A binder for this site on the desulfoferrodoxin ferrous iron-binding domain-containing protein from Bacillota faces a mixed surface. Its strands and loops set hydrophobic side chains beside charged ones, so covering the first risks stripping water from the second. All structures and outcomes here come from computation, not from experiment.

Target sequence: MLYEPKFYKCGVCDAILESITPHCCDDLTCCGKPMELLKANELIALEEKHLPIVKREGNNLTVCVGRVLHPMSKEHSIQWIEVKSKYLEQRITLKKGDDPIATFEVPENVPVTVYSYCNLHGLWKTMS

The starting design, an 80-residue minibinder, has no reliably predicted position on the target.

Starting sequence: GRPSAEEILRNVRLEYDEDGKLRVYILRDGEWEPYGWIKPKHVFIAFIMRLEEQGYSDEEIAKAMIILAEKVIEAEKASQ

Co-folded model of the target and the binder:
């Protein structure tokens, strides 16, 4: 059974935490305040620029965020892209001036969940 | 009906900026509107993936990529 991680954000320092294993605690704090549990794909009206699209070609999985080109400025950008399977988690950090496109090595037919994070518009995911 | 993938690419204009990125314009209602920026190494895969998402066939996408290549060459010449 594929574990789906939980992502938490600090509203003060903008730190992101990702759970590696299932857990029962819900009261994580950072900077003296409760962390926000991020829900993927919450802002449905913004899907066009944020939902990751995925192309598989053999063992190559290419992710592009989204159906319309997303900004990559200092103030508004996709911060990272993550590909998670049952056996492997891969993440690429993006910076100002990068395109929100990355290629990952994933064996053909292995199910994945792809995550992307926008500093202004939160967490997004696509299953492949 | 919807436009062909070739028509979509005919309505795209590319110009290099000073940082070596391609500035992308889309023709809309008779006006060239700024669409965004992309590195040259990604311009083909970005359009391929977007056309695939819209349901265009491999053959139609291949024909559209010929048009895109011509526009990249035109942008290269204009930048020299």
């Amino acid at each position: 059974m594929l574990y789906e991680p939980k992502f938490y954000k600090c509203g003060v320092c903008d730190a992101i935490l990702e759970s590696i294993t299932p857990h029962c605690c819900d009261d994580l704090t950072c900077c003296g305040k409760p962390m926000e549990l991020l829900k993927a794909n919450e802002l449905i009206a913004l899907e066009e620029k944020h939902l990751p699209i995925v192309k598989r070609e053999g063992n190559n999985l290419t992710v592009c965020v989204g159906r319309v080109l997303h900004p990559m400025s200092k103030e508004h950008s996709i911060q990272w892209i993550e590909v998670k399977s049952k056996y492997l988690e891969q993440r690429i950090t993006l910076k100002k001036g990068d395109d929100p496109i990355a290629t990952f090595e994933v064996p053909e037919n292995v199910p994945v969940t792809v995550y992307s994070y926008c500093n202004l518009h939160g967490l997004w995911k696509t299953m492949s | 009906g919807r436009p062909s993938a070739e028509e979509i690419l005919r309505n795209v204009r590319l110009e290099y900026d000073e940082d070596g990125k391609l500035r992308v314009y889309i023709l809309r209602d008779g006006e060239w509107e700024p669409y965004g920026w992309i590195k040259p190494k990604h311009v083909f895969i970005a359009f391929i993936m977007r056309l695939e998402e819209q349901g265009y066939s491999d053959e139609e996408i291949a024909k559209a990529m010929i048009i895109l290549a011509e526009k990249v060459i035109e942008a290269e010449k204009a930048s020299q």

## Variant 1: Ile38Leu

Binder Ile38 lies in the third strand, with no contacts that can be assigned. Ile38Leu is computed to weaken binding. The variant cannot be placed reliably either, so the structure offers no explanation.

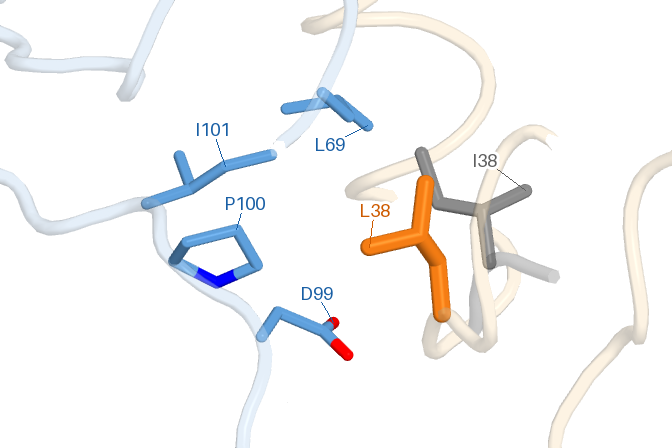
Ile38Leu, with the old side chain in gray, the new one in orange, and target Leu69, Asp99, Pro100 and Ile101 in blue. Only one of the repeated predictions is pictured each time, with dashes for its possible hydrogen bonds; the description keeps to bonds found in a majority of the models.

## Variant 2: Met49Tyr

This change puts an aromatic ring in the binder's second helix, replacing a methionine whose partners are unknown. Relative to the starting design, Met49Tyr probably binds worse in the model. Its placement remains too uncertain to suggest why.

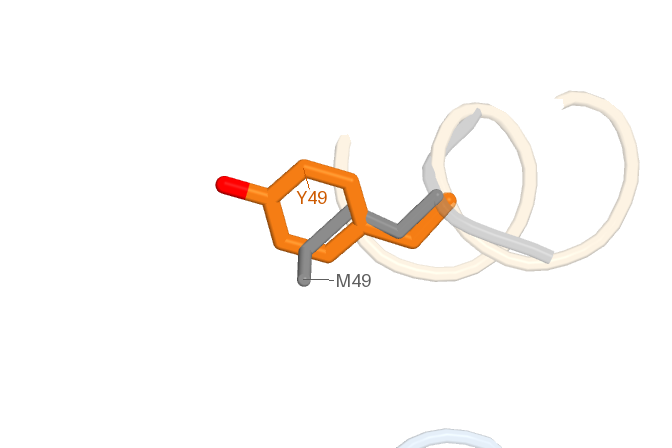
Met49Tyr, with the old binder laid onto the new pose and no target residue close enough to draw.

## Variant 3: Tyr35Phe/Lys39Arg/Met49Lys/Glu52Met

These changes span the binder's third strand, the following loop and the second helix, all without defined contacts. The predicted verdict is an impaired binder. No dependable pose emerges, and the loss cannot be traced to one change.

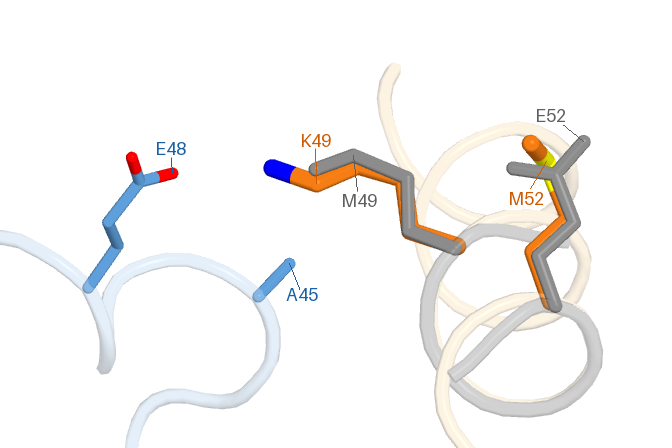
Met49Lys and Glu52Met near target Ala45 and Glu48, with the old binder laid onto the new pose.

## Variant 4: Trp37Ile

Trp37, in the binder's third strand, has no assignable partner. The binder with Trp37Ile is a stronger predicted hit than the starting design, and the change is carried forward. A pose is now defined, although Ile37 only grazes target Leu69 and Asp99. The benefit may be indirect: a smaller, β-branched residue suits a strand and could remove obstructing bulk.

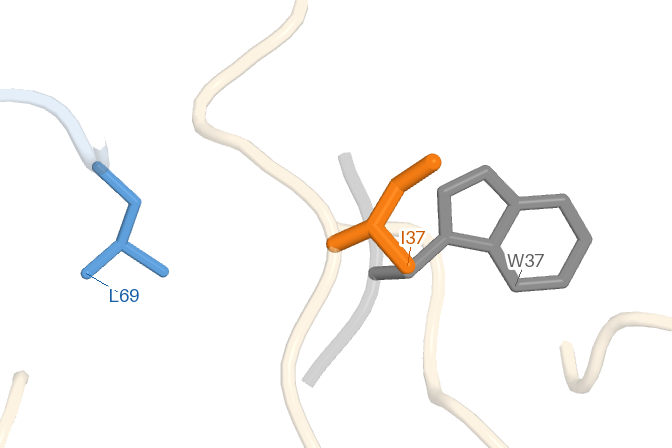
Trp37Ile beside target Leu69.

## Variant 5: Tyr35Trp

Binder Tyr35, in the same strand, rests against target Val68 and Leu69 and forms a backbone-to-backbone hydrogen bond with Leu69. The model says Tyr35Trp greatly strengthens the interface, and it is kept. Trp35 preserves those contacts and adds a hydrogen bond to the backbone of target Arg67, while binder Arg50 gains contacts with target Gly66 and Arg67. The larger indole probably seats the binder better against this loop.

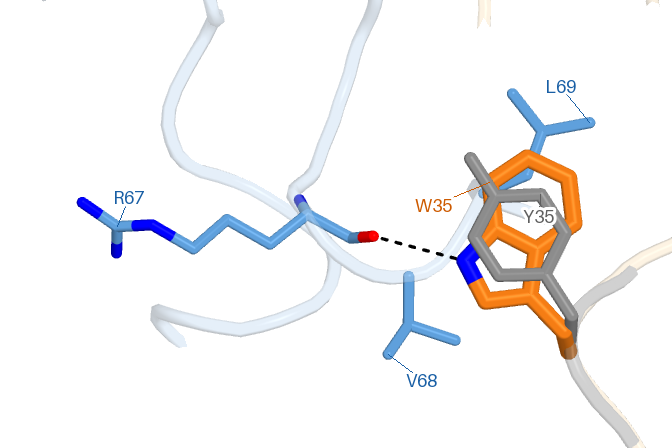
Tyr35Trp with target Arg67, Val68 and Leu69.

## Variant 6: Met49Val

Binder Met49 reaches from the second helix across two target strands, covering Ile53 to Lys55 and Thr62 to Cys64. Computed binding is weaker with Met49Val. Valine retains target Ile53, Lys55 and Cys64 but loses the rest. New packing by binder Ile48 and Glu53 apparently does not make up for the shorter reach in this setting.

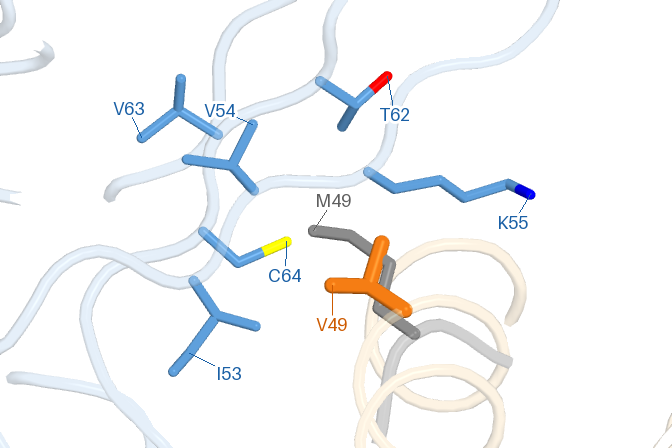
Met49Val against target Ile53 to Lys55 and Thr62 to Cys64.

## Variant 7: Ile66Lys

Ile66 sits in the binder's third helix and makes no lasting contact with the target. Relative to the best design so far, Ile66Lys is expected to bind about the same, and it is not kept. The lysine also stays off the interface. A salt bridge from binder Glu53 to target Arg67 disappears without evident cost.

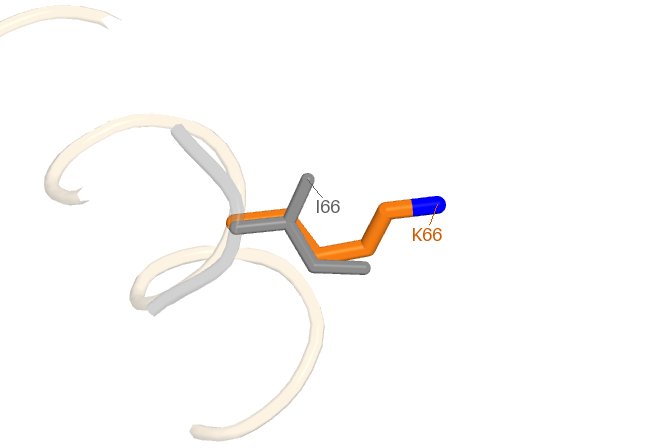
Ile66Lys, with no target residue near enough to show.

## Variant 8: Arg50Tyr

Binder Arg50, in the second helix, hydrogen-bonds to the backbone of target Gly66 and Arg67 and lies against Arg67. The computed verdict on Arg50Tyr is an impaired binder. Tyrosine keeps the packing but neither bond, and target Arg67 also loses its hydrogen bond with binder Trp35 and its salt bridge with binder Glu53. The rigid ring may fit poorly beside this loop.

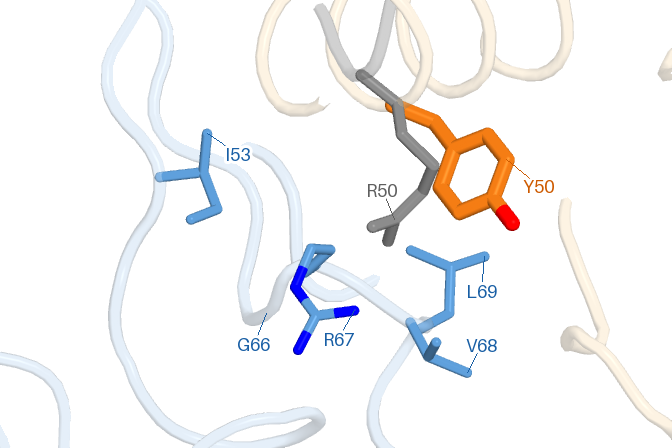
Arg50Tyr with target Ile53 and Gly66 to Leu69.

## Variant 9: Lys21Arg/Trp35Tyr/Met49Val/Glu52Asp

Lys21, in the binder's second strand, bonds to the backbone of target Gly97 and pairs with target Asp99. Binder Trp35 holds the target's Arg67 to Leu69 loop, Met49 covers its strands, and Glu52 forms a salt bridge with its Lys55. The binder with all four changes is a weaker predicted hit than the best design so far.

In the binder, Arg21 loses contact, Tyr35 lacks the bond to target Arg67, Val49 covers less, and Asp52 keeps the salt bridge. Any of these losses could contribute.

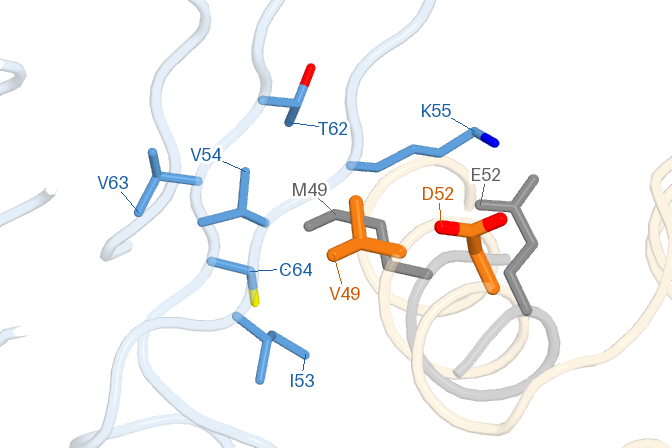
Met49Val and Glu52Asp with target Ile53 to Lys55 and Thr62 to Cys64.

## Variant 10: Glu53Asp

Binder Glu53, in the second helix, leans on target Arg67 and forms a salt bridge with it. The model says Glu53Asp weakens the interface. Aspartate has the same charge but finds no stable partner, probably because it is a methylene shorter.

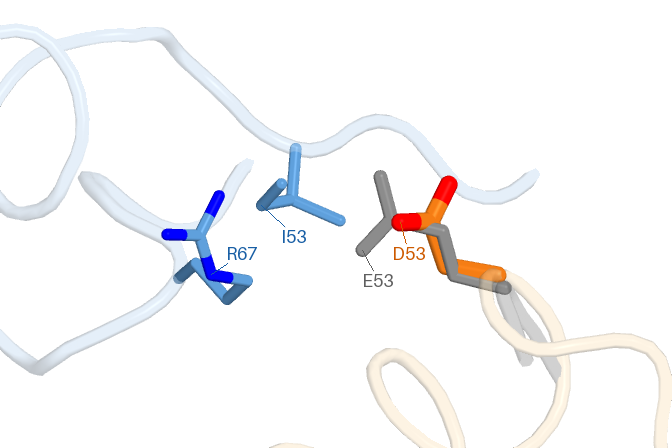
Glu53Asp near target Ile53 and Arg67.

## Variant 11: His42Asn/Met49Val/Arg50Ile/Glu52Asp

All four positions lie in the binder's second helix. His42 hydrogen-bonds to target Asp99 and touches target Ile101, Met49 covers the target strands, Arg50 bonds to the target's loop backbone, and Glu52 pairs with target Lys55. The combination is computed to bind more tightly and becomes the best design so far.

Asn42 and Asp52 keep their predecessors' contacts, Val49 covers less, and Ile50 retains only the packing against target Arg67. Binder Ile48 replaces Ile45 against target Lys55, and binder Glu53 shifts its packing to target Ile53. The shorter side chains may let the helix settle differently, but the contacts do not clearly explain the gain, and no single change can take the credit.

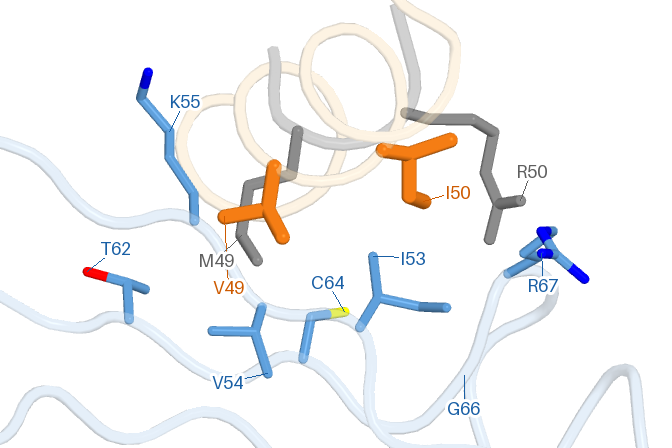
Met49Val and Arg50Ile with target Ile53 to Lys55, Thr62, Cys64, Gly66 and Arg67.

## Variant 12: Glu53Asp in the altered helix

Binder Glu53 now touches target Ile53 while still pairing with target Arg67. Relative to the best design so far, Glu53Asp is predicted to bind about the same, and glutamate stays. Aspartate loses the salt bridge but keeps the packing. That remaining contact may be why shortening is tolerated here and not in variant 10.

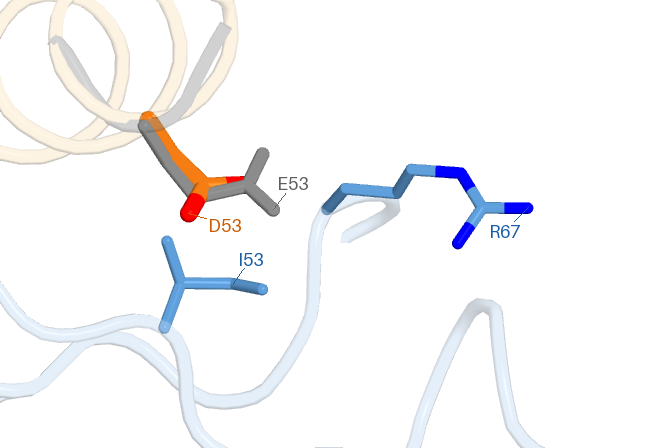
Glu53Asp with target Ile53 and Arg67.

## Variant 13: Ser57Thr

Ser57 lies in the loop after the binder's second helix, without a persistent target partner. The modelled verdict on Ser57Thr is an equivalent binder, and it is not adopted. Threonine likewise makes no regular contact, so its extra methyl group probably matters little.

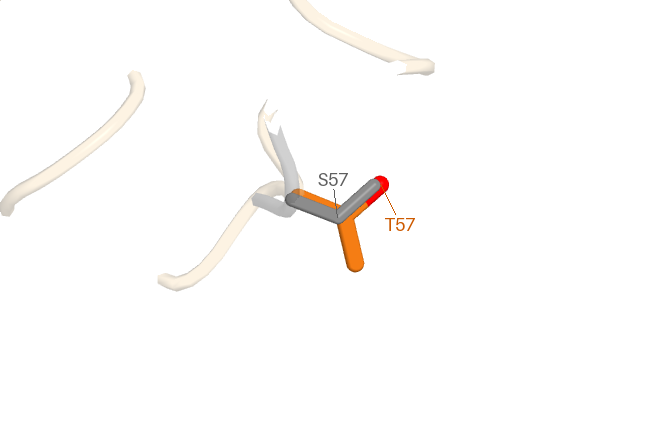
Ser57Thr, with no target residue within drawing distance.

## Variant 14: Ile38Ser

Binder Ile38 now nestles against target Leu69 and Asp99. The binder with Ile38Ser is a far weaker predicted hit than the best design so far. Serine hydrogen-bonds to target Asp99 but gives up the packing. Binder Lys21 and Trp35 lose their hydrogen bonds, and backbone pairing with target Leu69 moves to binder Gly36. The hydrophobic bulk of isoleucine seems to hold the strand in place in a way that new polar contacts cannot.

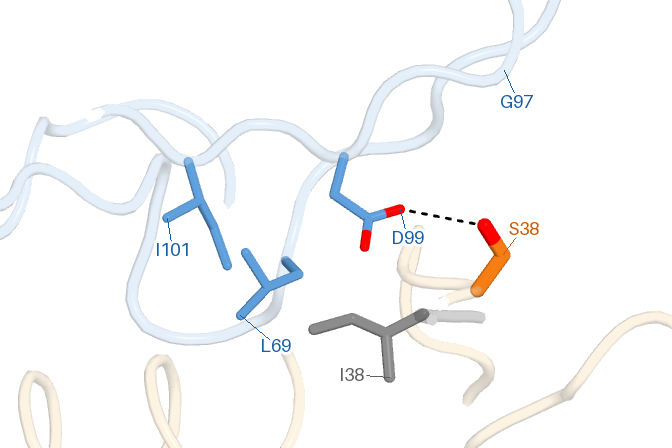
Ile38Ser among target Leu69, Gly97, Asp99 and Ile101.

## Variant 15: Val49Trp

Binder Val49 sits on target Ile53, Lys55, Thr62 and Cys64. The model says Val49Trp severely weakens the interface. The binder can no longer be placed with confidence. An indole is probably too bulky to fit between the helix and the target strands, consistent with the earlier result for tyrosine.

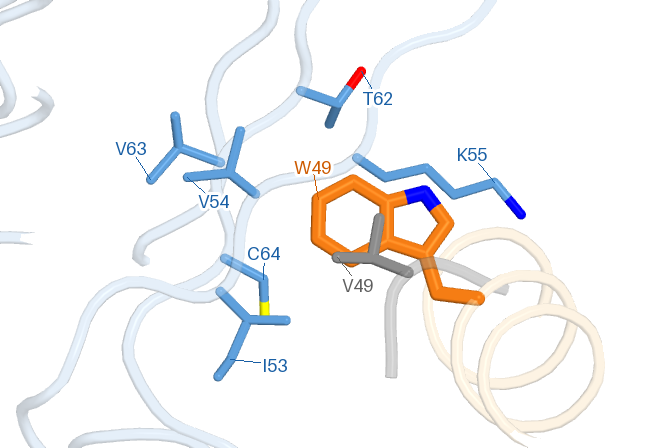
Val49Trp with target Ile53 to Lys55 and Thr62 to Cys64.

## Variant 16: Lys21Ser/Lys39Ala/Asp52Glu/Glu53Tyr

Binder Lys21 bonds to target Gly97, and binder Lys39 meets target Asp99 through packing and a backbone hydrogen bond. Binder Asp52 and Glu53 pair with target Lys55 and Arg67, respectively. The computation gives weaker binding for the four changes together.

In the binder, Ser21 loses contact, Ala39 keeps only its backbone bond, Glu52 retains its salt bridge, and Tyr53 trades charge pairing for packing. Trp35 also loses its hydrogen bonds. The lost polar contacts may be responsible, but no change is isolated.

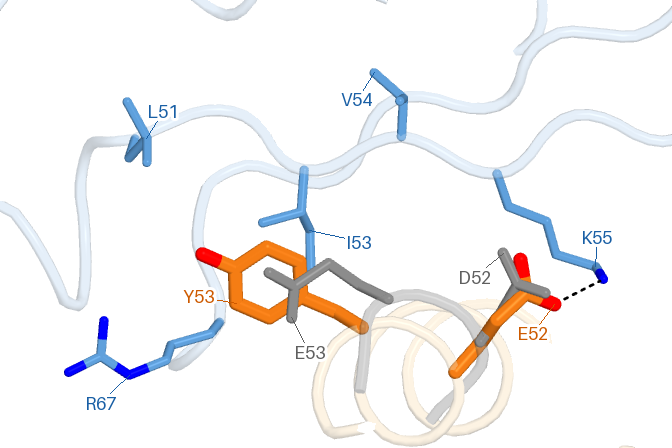
Glu53Tyr and Asp52Glu with target Leu51, Ile53 to Lys55 and Arg67.

## Variant 17: Lys21Leu/Trp35Tyr/Ile37Val/Ile38Val

In the binder's strands, Lys21 bonds to target Gly97 and Trp35 lies along target Arg67 to Leu69. Ile37 brushes target Leu69 and Asp99, which Ile38 contacts more fully. Relative to the best design so far, this variant is expected to bind far worse.

Val38 keeps its packing and Val37 stays marginal, but Leu21 has no partner and Tyr35 touches only target Val68. Salt bridges to target Glu48 and Arg67 also vanish. A looser hold on the loop is plausible, though this variant cannot separate the causes.

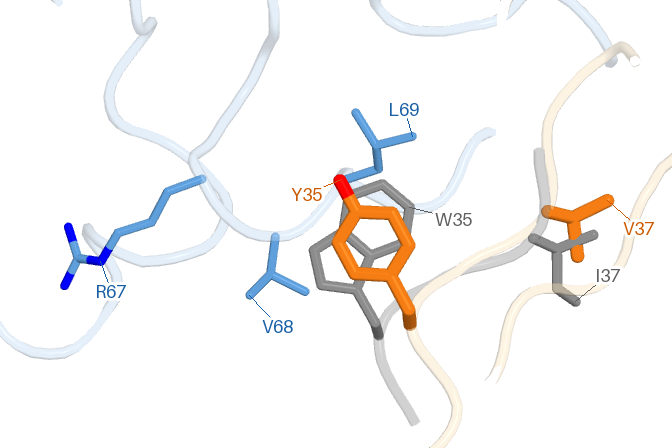
Trp35Tyr and Ile37Val beside target Arg67, Val68 and Leu69.

## Variant 18: Trp35Tyr

Binder Trp35 covers target Val68 and Leu69 and bonds to the backbone of target Arg67 and Leu69. The predicted verdict on Trp35Tyr alone is a greatly impaired binder. Tyrosine still bonds to Arg67 and touches Val68, but loses Leu69 entirely. The salt bridges from binder Arg28 and Glu53 break, while one forms from binder Asp58 to target Lys55.

Tryptophan's advantage therefore seems to lie in its size and fit more than in the Arg67 bond. This change could by itself account for much of the loss in variant 17.

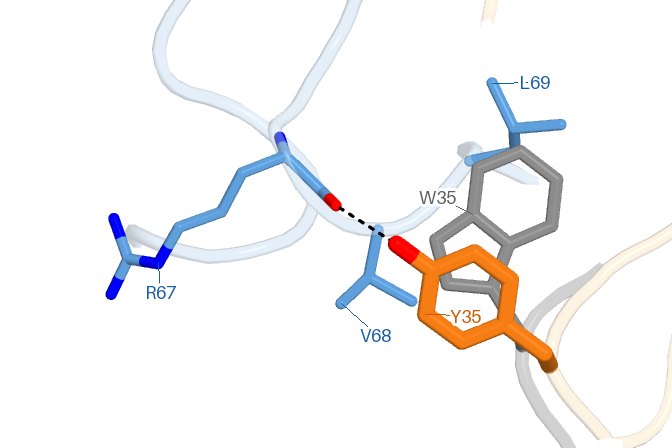
Trp35Tyr with target Arg67, Val68 and Leu69.

## Variant 19: Ala46Ser

Ala46, in the binder's second helix, lightly contacts target Cys64 and Ile101. The binder with Ala46Ser is a weaker modelled hit than the best design so far. Serine makes the same faint contacts, so they do not explain the result. Its hydroxyl may be costly to bury in nonpolar surroundings.

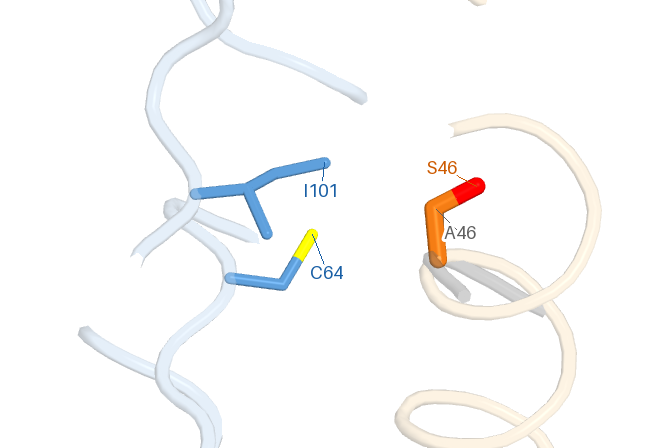
Ala46Ser near target Cys64 and Ile101.

## What the predictions favor

The best design overall is variant 11, which carries Tyr35Trp/Trp37Ile/His42Asn/Met49Val/Arg50Ile/Glu52Asp. It has a confidently modelled interface and is predicted to bind far better than the starting design.

Final sequence: GRPSAEEILRNVRLEYDEDGKLRVYILRDGEWEPWGIIKPKNVFIAFIVILDEQGYSDEEIAKAMIILAEKVIEAEKASQ

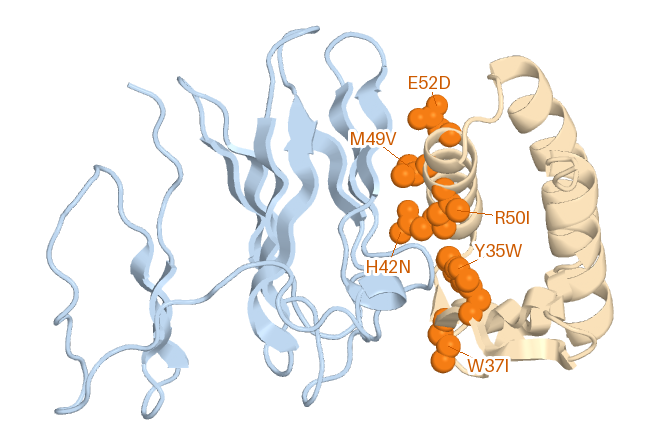
The final complex, with the target in pale blue, the binder in pale orange and side chains that differ from the start as orange spheres.

The predictions favor a binder strand anchored around target Leu69. It wants tryptophan at binder position 35, isoleucine over tryptophan at 37, and a β-branched hydrophobic residue such as isoleucine at 38. Nearby, binder Lys39 and Asn42 hydrogen-bond to target Asp99, while binder Lys21 and Arg28 reach target Gly97 and Glu48, although none of these four is tested alone.

Along the binder's second helix, the predictions favor alanine at 46 and nonaromatic packing residues at 49 and 50. Valine at 49 is a loss alone and appears in an improved design only with Asn42, Ile50 and Asp52. Acidic residues at 52 and 53 complement target Lys55 and Arg67, with glutamate the safer choice at 53.

The binder changes to avoid are tyrosine at 35, serine at 38 or 46, and aromatic rings at 49 or 50. Those tried away from the interface, at 57 and 66, bring no predicted gain.